# Fitting a nanobody to RuvA

A leucine on a helix of the target sits between a tyrosine and a phenylalanine of the starting nanobody, and it makes a good landmark for the site. The target is RuvA of Acinetobacter baumannii, a subunit of the Holliday junction branch migration complex. Every complex here is a model, and every outcome is a prediction drawn from it, not a measurement.

Target sequence: MIGCLIGEVFALEAPTVLLNVNGVGYEIDTPLSTFCQLQKGQKVTLWTHLVVREDAQQLYGFSDAQEKTIFRTLLKVNGVGPKMALGILSTLSVELLVHTIEHDDVNTLVKVPGVGKKTAERLMIELRDRFKTLAQGTSSAAALPQIQFVSNSPVAEAEAALQSLGYKPLEAQKAVAAVKADYTESADIIRAALKSMMK

Starting nanobody: QLQLVESGGGLVQAGGSLRLSCTASGSTVITGWFRQGPGKEREFVAVILVFNDRTYYVDSVKGRFTISRDNAKNTLYLQMNSLKSEDTAVYYCAAVQNLPYFYFDYWGKGTRVTVSS

The predicted pose of the binder on its target:
């Protein structure tokens, strides 16, 4: 199969990257997190997954091997196709996705565009065990990131979670500080901080 | 059909600032700015996710450009600071309306930004 491609970015048309690999142009669909890092002329390694259908072949590519692993795990969930999986990864970071599943936060999943309540519930049920299996002791080079549920203070966990969502450290710190007195669990702090930041 | 209308383009000297606006006729899920310079292909500039205000920028504008939105006015902004001659382009507003995937199907007509040295 095609596990990675090393080449030069020849063209960009969101969400597709045309990657020149020694004279061969590969069309590769990417999540926003990968696409936005790329510039024409840049030499890059993309971690790839090939989807083969009766009438098409499609490459999906990631700047991070861990993102590829999560993408492939998402595809195992019934009702989740490649486009939905890219949408989930474009909307939620790997870290936020793992956190959302670990804390049974169905409300965050249903807010992802194209993810309805039935799909969000299925994601919650099926990914919980799959993410635990990936974290618990695979010797695979594509193992989950070192997303440790470190039982520091709930405040520190909430700040780290908001930063994983793409908020700047100062933004995360201010939002958590505004709500931390009202809650004792990091999940509750995260929810309250997100509400205040989305207003 | 979703309509996007840009405004705020113009002539500015290098080092100056402009603020672009884009008003949408309906709801969107991802919206952003692309640009096409003279003799160049259209390129990504910045996008914002309506869901959580997560942003992405092309490296050449990081620290200089800020994308934002006003939900009540259904309006997208691009604050462009420290403008350089290479920022001269037609700037397009683009949007994803209905899909979980960032496939930009809707485009404005563009607004011209000229940066004189």
């Amino acid at each position: 199969m095609i596990g990675c491609l090393i080449g030069e970015v020849f063209a960009l048309e969101a969400p597709t990257v045309l990657l020149n690999v020694n004279g061969v142009g590969y069309e590769i669909d990417t999540p926003l997190s990968t696409f936005c890092q790329l510039q024409k002329g840049q030499k890059v390694t993309l971690w790839t997954h090939l989807v083969v259908r009766e009438d098409a072949q499609q490459l999906y590519g990631f700047s991070d091997a861990q993102e590829k692993t999560i993408f492939r795990t998402l595809l195992k969930v019934n009702g989740v196709g490649p486009k939905m999986a890219l949408g989930i990864l474009s909307t939620l970071s790997v870290e936020l996705l793992v956190h959302t599943i670990e804390h049974d936060d169905v409300n965050t999943l249903v807010k992802v565009p194209g993810v309805g309540k039935k799909t969000a519930e299925r994601l919650m049920i099926e990914l919980r065990d799959r993410f635990k299996t990936l974290a618990q002791g695979t010797s695979s080079a594509a193992a989950l990131p070192q997303i440790q549920f470190v039982s520091n203070s709930p405040v520190a966990e909430a700040e780290a979670a908001l930063q994983s969502l793409g908020y700047k450290p100062l933004e995360a710190q201010k939002a958590v500080a505004a709500v931390k007195a009202d809650y004792t669990e990091s999940a509750d702090i995260i929810r309250a901080a997100l509400k205040s930041m989305m207003k | 059909q979703l309509q996007l209308v840009e405004s705020g383009g113009g002539l500015v000297q290098a080092g100056g600032s402009l603020r672009l606006s884009c008003t949408a006729s309906g709801s969107t899920v991802i919206t952003g700015w692309f640009r096409q310079g003279p003799g160049k292909e259209r390129e990504f500039v910045a996008v914002i996710l309506v869901f959580n205000d997560r942003t992405y920028y092309v490296d050449s504008v990081k620290g200089r450009f800020t994308i934002s939105r006003d939900n009540a006015k259904n309006t997208l902004y691009l604050q462009m600071n420290s403008l350089k001659s290479e920022d001269t382009a037609v700037y397009y507003c683009a949007a994803v309306q209905n899909l979980p995937y960032f496939y930009f199907d809707y485009w404005g007509k563009g607004t011209r930004v000229t940066v004189s040295s």

Numbering runs sequentially along each chain and follows no antibody scheme. The landmark is target L32, touched by binder Y56 and F102. Binder Y101, Y103 and F104 gather around the target loop carrying A14 and P15, while binder L49, F51 and N52 meet a second helix at target T91. Each design is made from the best so far, the incumbent, and compared with it.

## 1. Y101P/F102Y

The double replacement Y101P/F102Y leaves predicted binding about where it was. Binder Y101 lies against target P15, K83 and L86 and hydrogen bonds to D29, whereas proline keeps only the K83 contact. At position 102, the new tyrosine meets target G87 and S90 instead of L32. Elsewhere, binder F51 gains target L92 and T108, and binder Y56 loses its hydrogen bond to the backbone of target S90. Gains and losses may simply cancel, and the starting design remains the incumbent.

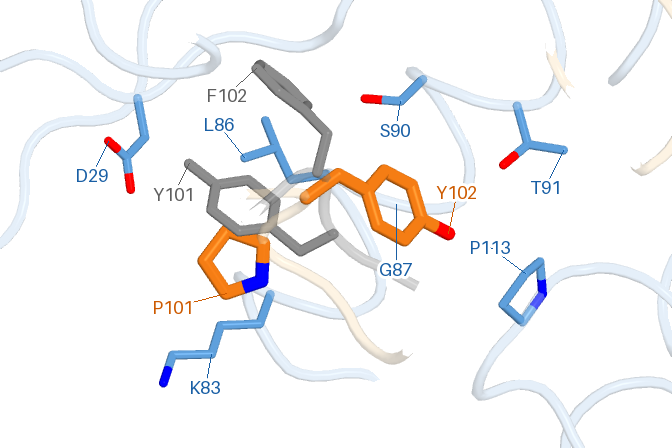
Binder Y101P/F102Y near target D29, K83, G87 and S90, with old side chains in gray, new ones in orange and target residues in blue. The close-ups each come from a single predicted structure, whose polar contacts are dashed; the discussion ignores those that don't recur across predictions.

## 2. V29L/F102L

V29L/F102L is predicted to impair binding. In the incumbent, binder V29 rests on target P113 and binder F102 on target L32. Both replacements stay hydrophobic, but one adds bulk and the other gives up a flat aromatic ring. The model cannot place this variant reliably, so there are no new contacts to explain the result or to single out either change. Neither is kept.

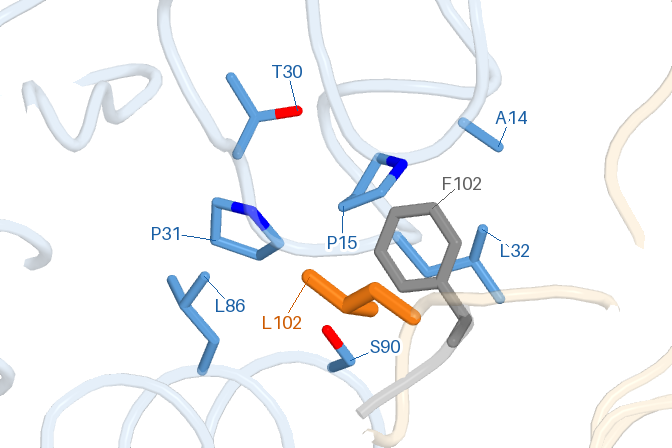
Binder F102L, shown with target P15, T30, P31, L32 and S90.

## 3. F51I/Y103T

The calculation favors F51I/Y103T. Isoleucine at 51 touches target T91 and K111, just as phenylalanine does. At 103, a tyrosine lying against target P15 gives way to a threonine that only grazes A14 and P15. Binder Y101 also settles against target D29, and binder F44 loses target F35.

The contacts offer no obvious reason for the gain, though a smaller residue at 103 might let the surrounding binder loop sit more comfortably. Both replacements pass into the new incumbent.

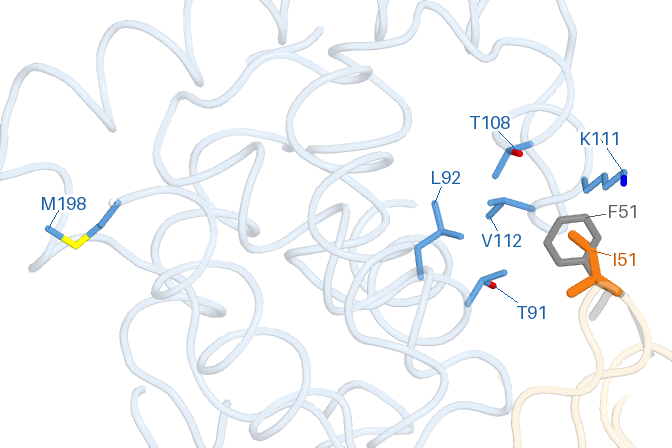
Binder F51I beside target T91, L92, T108, K111 and V112.

## 4. I51F

Restoring phenylalanine with I51F makes no appreciable difference to the ranking. The ring keeps target T91 and K111 and reaches on to V112 and P113, while the hydrogen bond to the target T91 backbone passes from binder N52 to R54.

The incumbent keeps I51, but the comparison is useful. This variant is the starting nanobody with Y103T alone, and it matches the incumbent, which points to Y103T as the source of the previous gain.

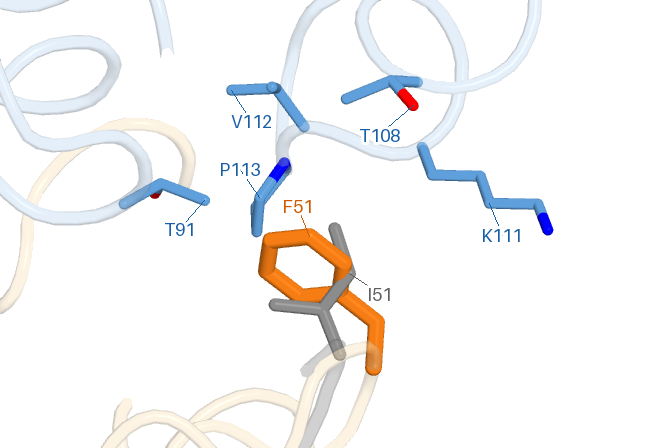
Binder I51F with target T91, K111, V112 and P113.

## 5. I51F/F102Y

With I51F/F102Y, the design ranks slightly higher. Binder F102 touches target L32 and S90. Tyrosine keeps both, extends over A14, P15, T30 and P31, and hydrogen bonds to the target backbone at T30, P31 and L32. Binder F51 adds target L92 and V112 to the contacts that isoleucine makes.

Since I51F alone is neutral, the small gain probably comes from Y102, whose hydroxyl can pair with exposed backbone while its ring covers nonpolar surface. The same tyrosine makes none of these bonds in design 1, where its neighbors are P101 and Y103, so the setting seems to matter. This design becomes the incumbent.

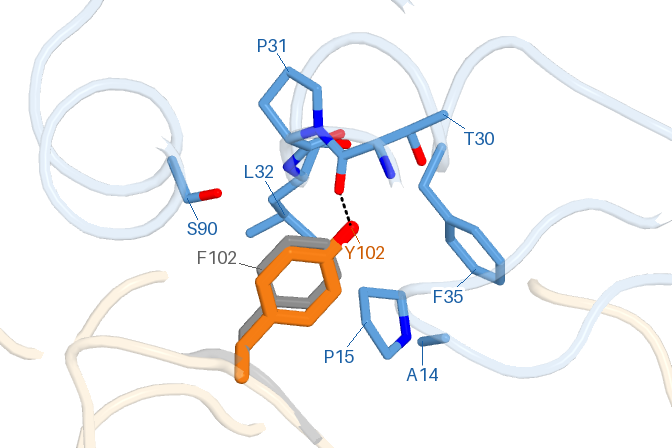
Binder F102Y among target A14, P15, T30, P31, L32 and S90.

## 6. Y101P

On its own, Y101P ranks level with the incumbent. The tyrosine's contacts with target D29, K83 and L86 disappear, along with its hydrogen bond to D29, and proline merely brushes P15. That is a lot of interface to give up at no predicted cost. Perhaps an exposed hydrogen bond is worth little in competition with water, or proline compensates by stiffening the loop. The incumbent is unchanged.

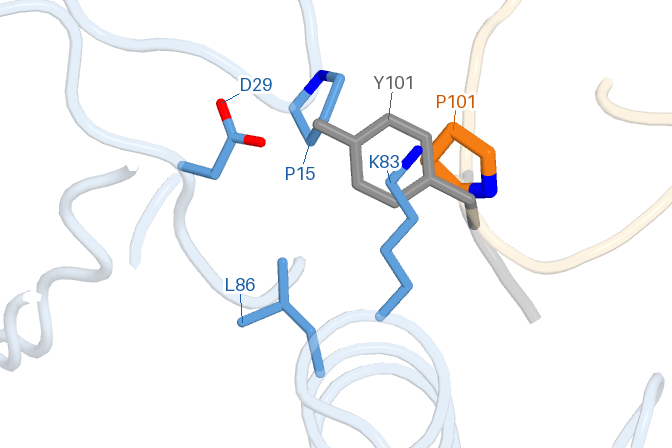
Binder Y101P facing target P15, D29, K83 and L86.

## 7. R54G/Y101V

The calculation is indifferent to R54G/Y101V. Binder R54 touches target N152, away from the main site, and glycine finds no lasting partner. Valine at 101 holds on to target P15 but gives up D29, K83 and L86. Because valine lacks proline's ring and is tolerated too, the simpler reading is that Y101 contributes little overall. Neither replacement is carried forward.

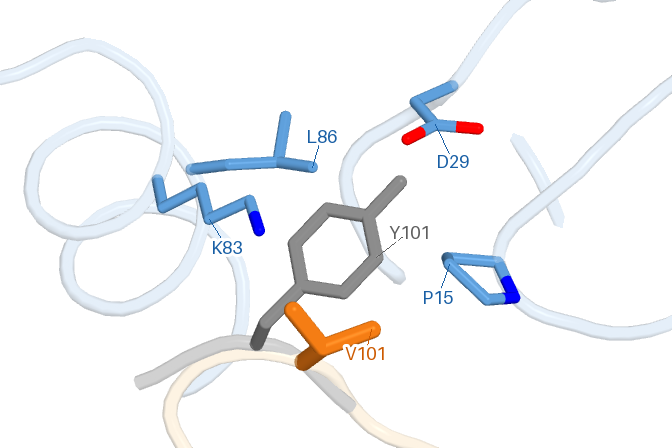
Binder Y101V alongside target P15, D29, K83 and L86.

## 8. F51V

F51V is predicted neither to improve nor to impair binding. Valine still meets target T91 and K111 but falls short of L92 and V112. A small hydrophobic group against the threonine and the lysine's aliphatic stem appears to be enough here. The incumbent retains F51.

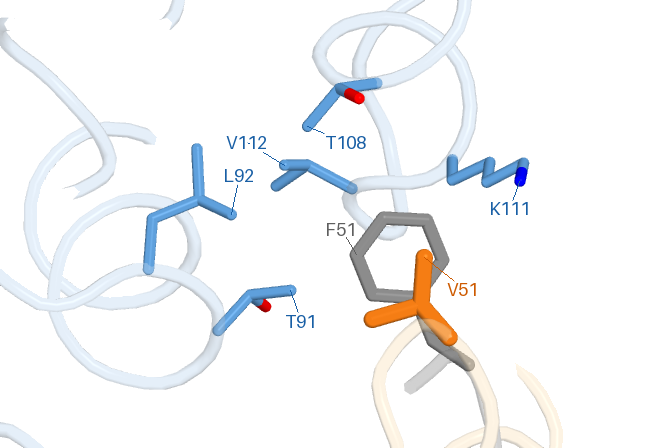
Binder F51V next to target T91, L92, K111 and V112.

## 9. F51I

F51I also leaves the ranking essentially unmoved. Like valine, isoleucine keeps target T91 and K111 and loses L92 and V112. New peripheral contacts, from binder Y56 to target V150 and from binder K62 to target V150 and N152, bring no net benefit. Phenylalanine, isoleucine and valine look interchangeable at 51, and the incumbent stands.

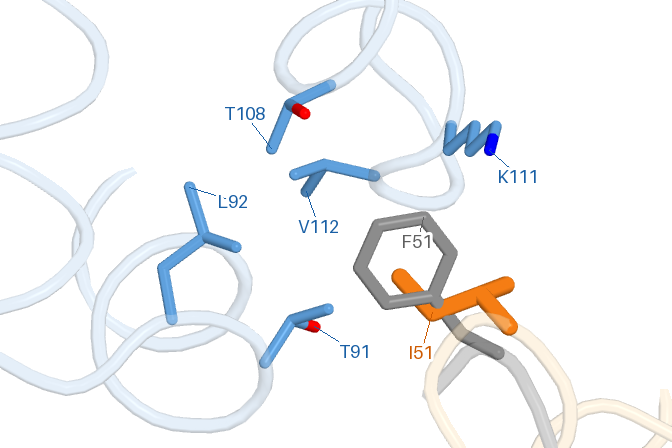
Binder F51I with target T91, L92, T108, K111 and V112.

## 10. L49V/Y101P

Together, L49V/Y101P are predicted to improve binding. Binder L49 spans target L32 and T91, whereas valine touches only T91. Proline at 101 again sheds the tyrosine's contacts, leaving a light touch on target P15.

Y101P alone is neutral in design 6, so L49V makes the difference, at least in the company of proline. No added contact explains it. One possibility is that the shorter valine, which suits a beta strand well, relieves crowding between the two surfaces. Both replacements enter the incumbent.

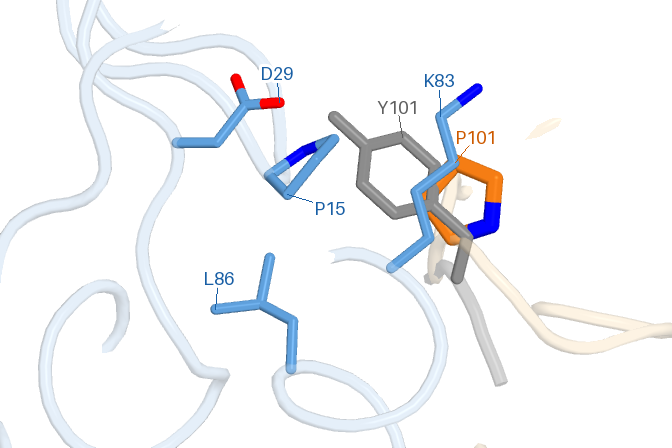
Binder Y101P near target P15, D29, K83 and L86.

## 11. V49I/Y102F

V49I/Y102F is disfavored by the calculation. Isoleucine at 49 touches target T91, as valine does. Phenylalanine at 102 preserves most of the ring's contacts, but without the hydroxyl it loses touch with target T30 and cannot hydrogen bond to the backbone of T30, P31 or L32.

Those bonds are the likeliest explanation, in keeping with design 5, although renewed bulk at 49 could share the blame. The incumbent keeps V49 and Y102.

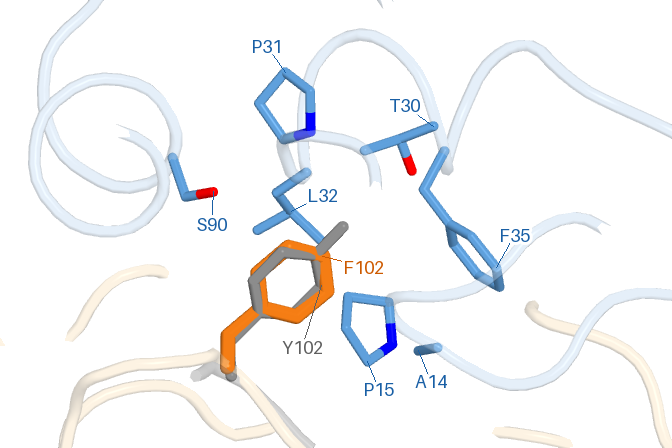
Binder Y102F beside target P15, T30, P31, L32 and S90.

## 12. L99Q/Y102Q

The design carrying L99Q/Y102Q ranks lower. Glutamine at 99 retains the leucine's contact with target P113 and adds G114. Glutamine at 102 keeps target P15 but leaves the T30 to L32 stretch, turning to L86 and the backbone of K83. A flexible polar side chain seems a poor substitute for a ring that both covers the surface and positions a hydroxyl, though the two replacements are not separated here. Both are dropped.

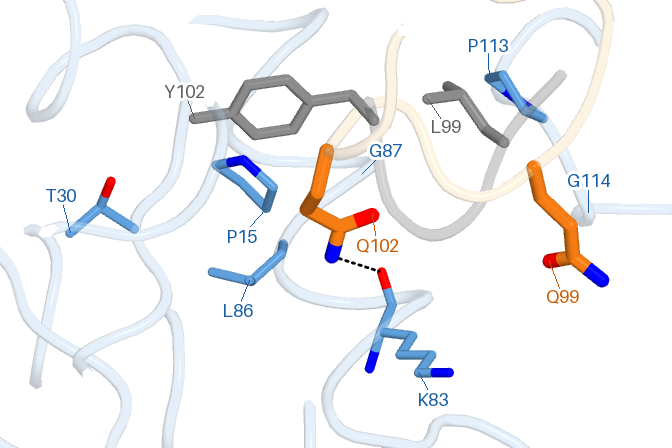
Binder L99Q/Y102Q with target P15, T30, K83, L86, P113 and G114.

## 13. L99N

A slight improvement in binding is predicted for L99N. Leucine leans on target P113, while asparagine only skims it. Around it, binder P100 takes up target P113, binder P101 closes on target P15, and binder Y56 hydrogen bonds to the target S90 backbone. The losses include the bond from binder Y102 to target P31.

The benefit is probably indirect, since asparagine is comfortable in turns and may help the adjacent prolines seat themselves. L99N joins the incumbent.

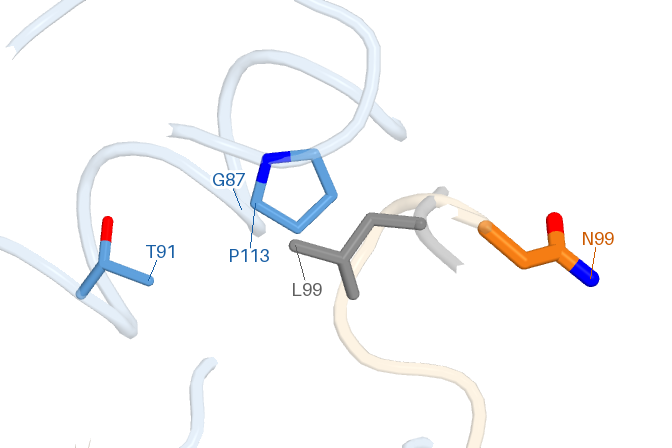
Binder L99N near target G87, T91 and P113.

## 14. R54Q/N98A

R54Q/N98A comes out about even with the incumbent. Binder R54 lies against target S93, whereas glutamine makes only glancing contact with S93 and L96. Alanine at 98 cannot make the asparagine's hydrogen bond to the target G114 backbone and hardly reaches P113 or G114. Binder Y102 gains backbone bonds to target P31 and L32, which may offset these losses. Neither replacement is adopted.

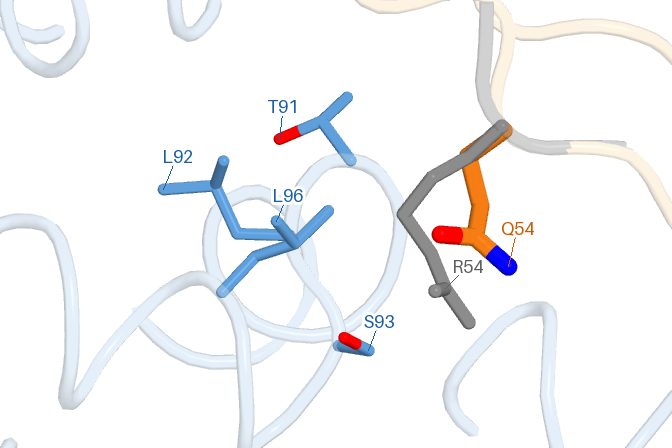
Binder R54Q alongside target T91, L92, S93 and L96.

## 15. Y56T/N98W

Y56T/N98W is predicted to impair binding. Binder Y56 lies across target L32, S33 and C36 and hydrogen bonds to the S90 backbone, bridging two helices, but threonine reaches only C36. Tryptophan at 98 loses the bond to target G114 and, for all its size, scarcely meets P113.

That bond is also lost in design 14 without penalty, so suspicion falls on Y56T, although a poorly accommodated tryptophan may contribute. The incumbent stays.

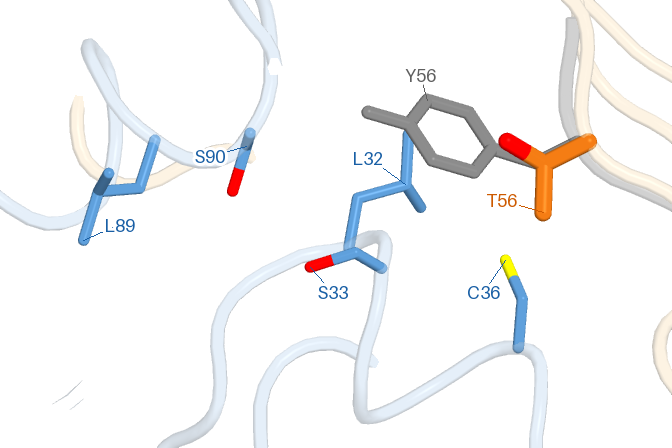
Binder Y56T facing target L32, S33, C36 and S90.

## The final design

The best design overall is design 13, which carries L49V/L99N/Y101P/F102Y/Y103T. It ranks far higher than the start, and its interface is predicted with confidence.

Final sequence: QLQLVESGGGLVQAGGSLRLSCTASGSTVITGWFRQGPGKEREFVAVIVVFNDRTYYVDSVKGRFTISRDNAKNTLYLQMNSLKSEDTAVYYCAAVQNNPPYTFDYWGKGTRVTVSS

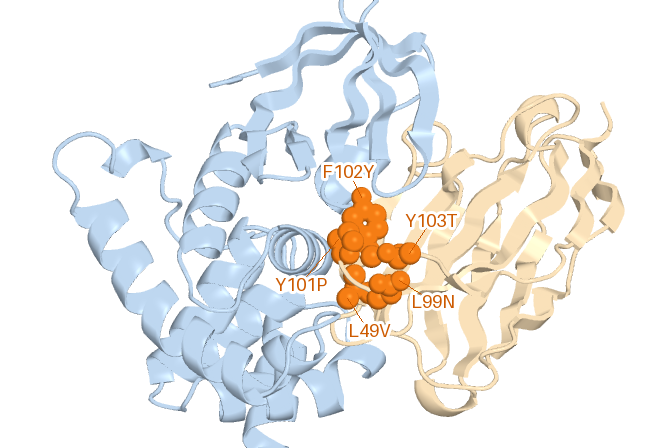
The whole final complex, with the target in pale blue, the binder in pale orange and the side chains that differ from the start as orange spheres.

## What RuvA wants from a binder

The predictions favor tyrosines at binder positions 56 and 102. Both rings lie against target L32, and both residues hydrogen bond to target backbone, Y56 at S90 and Y102 at T30. Every design that removes either tyrosine ranks lower, though always with a second replacement present.

At target T91, the favored arrangement is a compact valine at binder 49 and a hydrophobic residue at 51, where valine, isoleucine and phenylalanine all serve. Binder N52 bonds to the target backbone there, and elsewhere binder F44 covers target F35 and C36 and binder E41 forms a salt bridge with target K40, but these binder positions are untested.

Around binder Y102, the calculation prefers smaller neighbors, with threonine at 103 and, slightly, asparagine at 99. Position 101 accepts tyrosine, valine or proline, and 54 is also tolerant. The changes to avoid are those that strip the ring or hydroxyl from 56 or 102, and added bulk at 29, 49 or 98 deserves caution. Enlarging a side chain just to reach more of the target, as at 51, brings no predicted reward.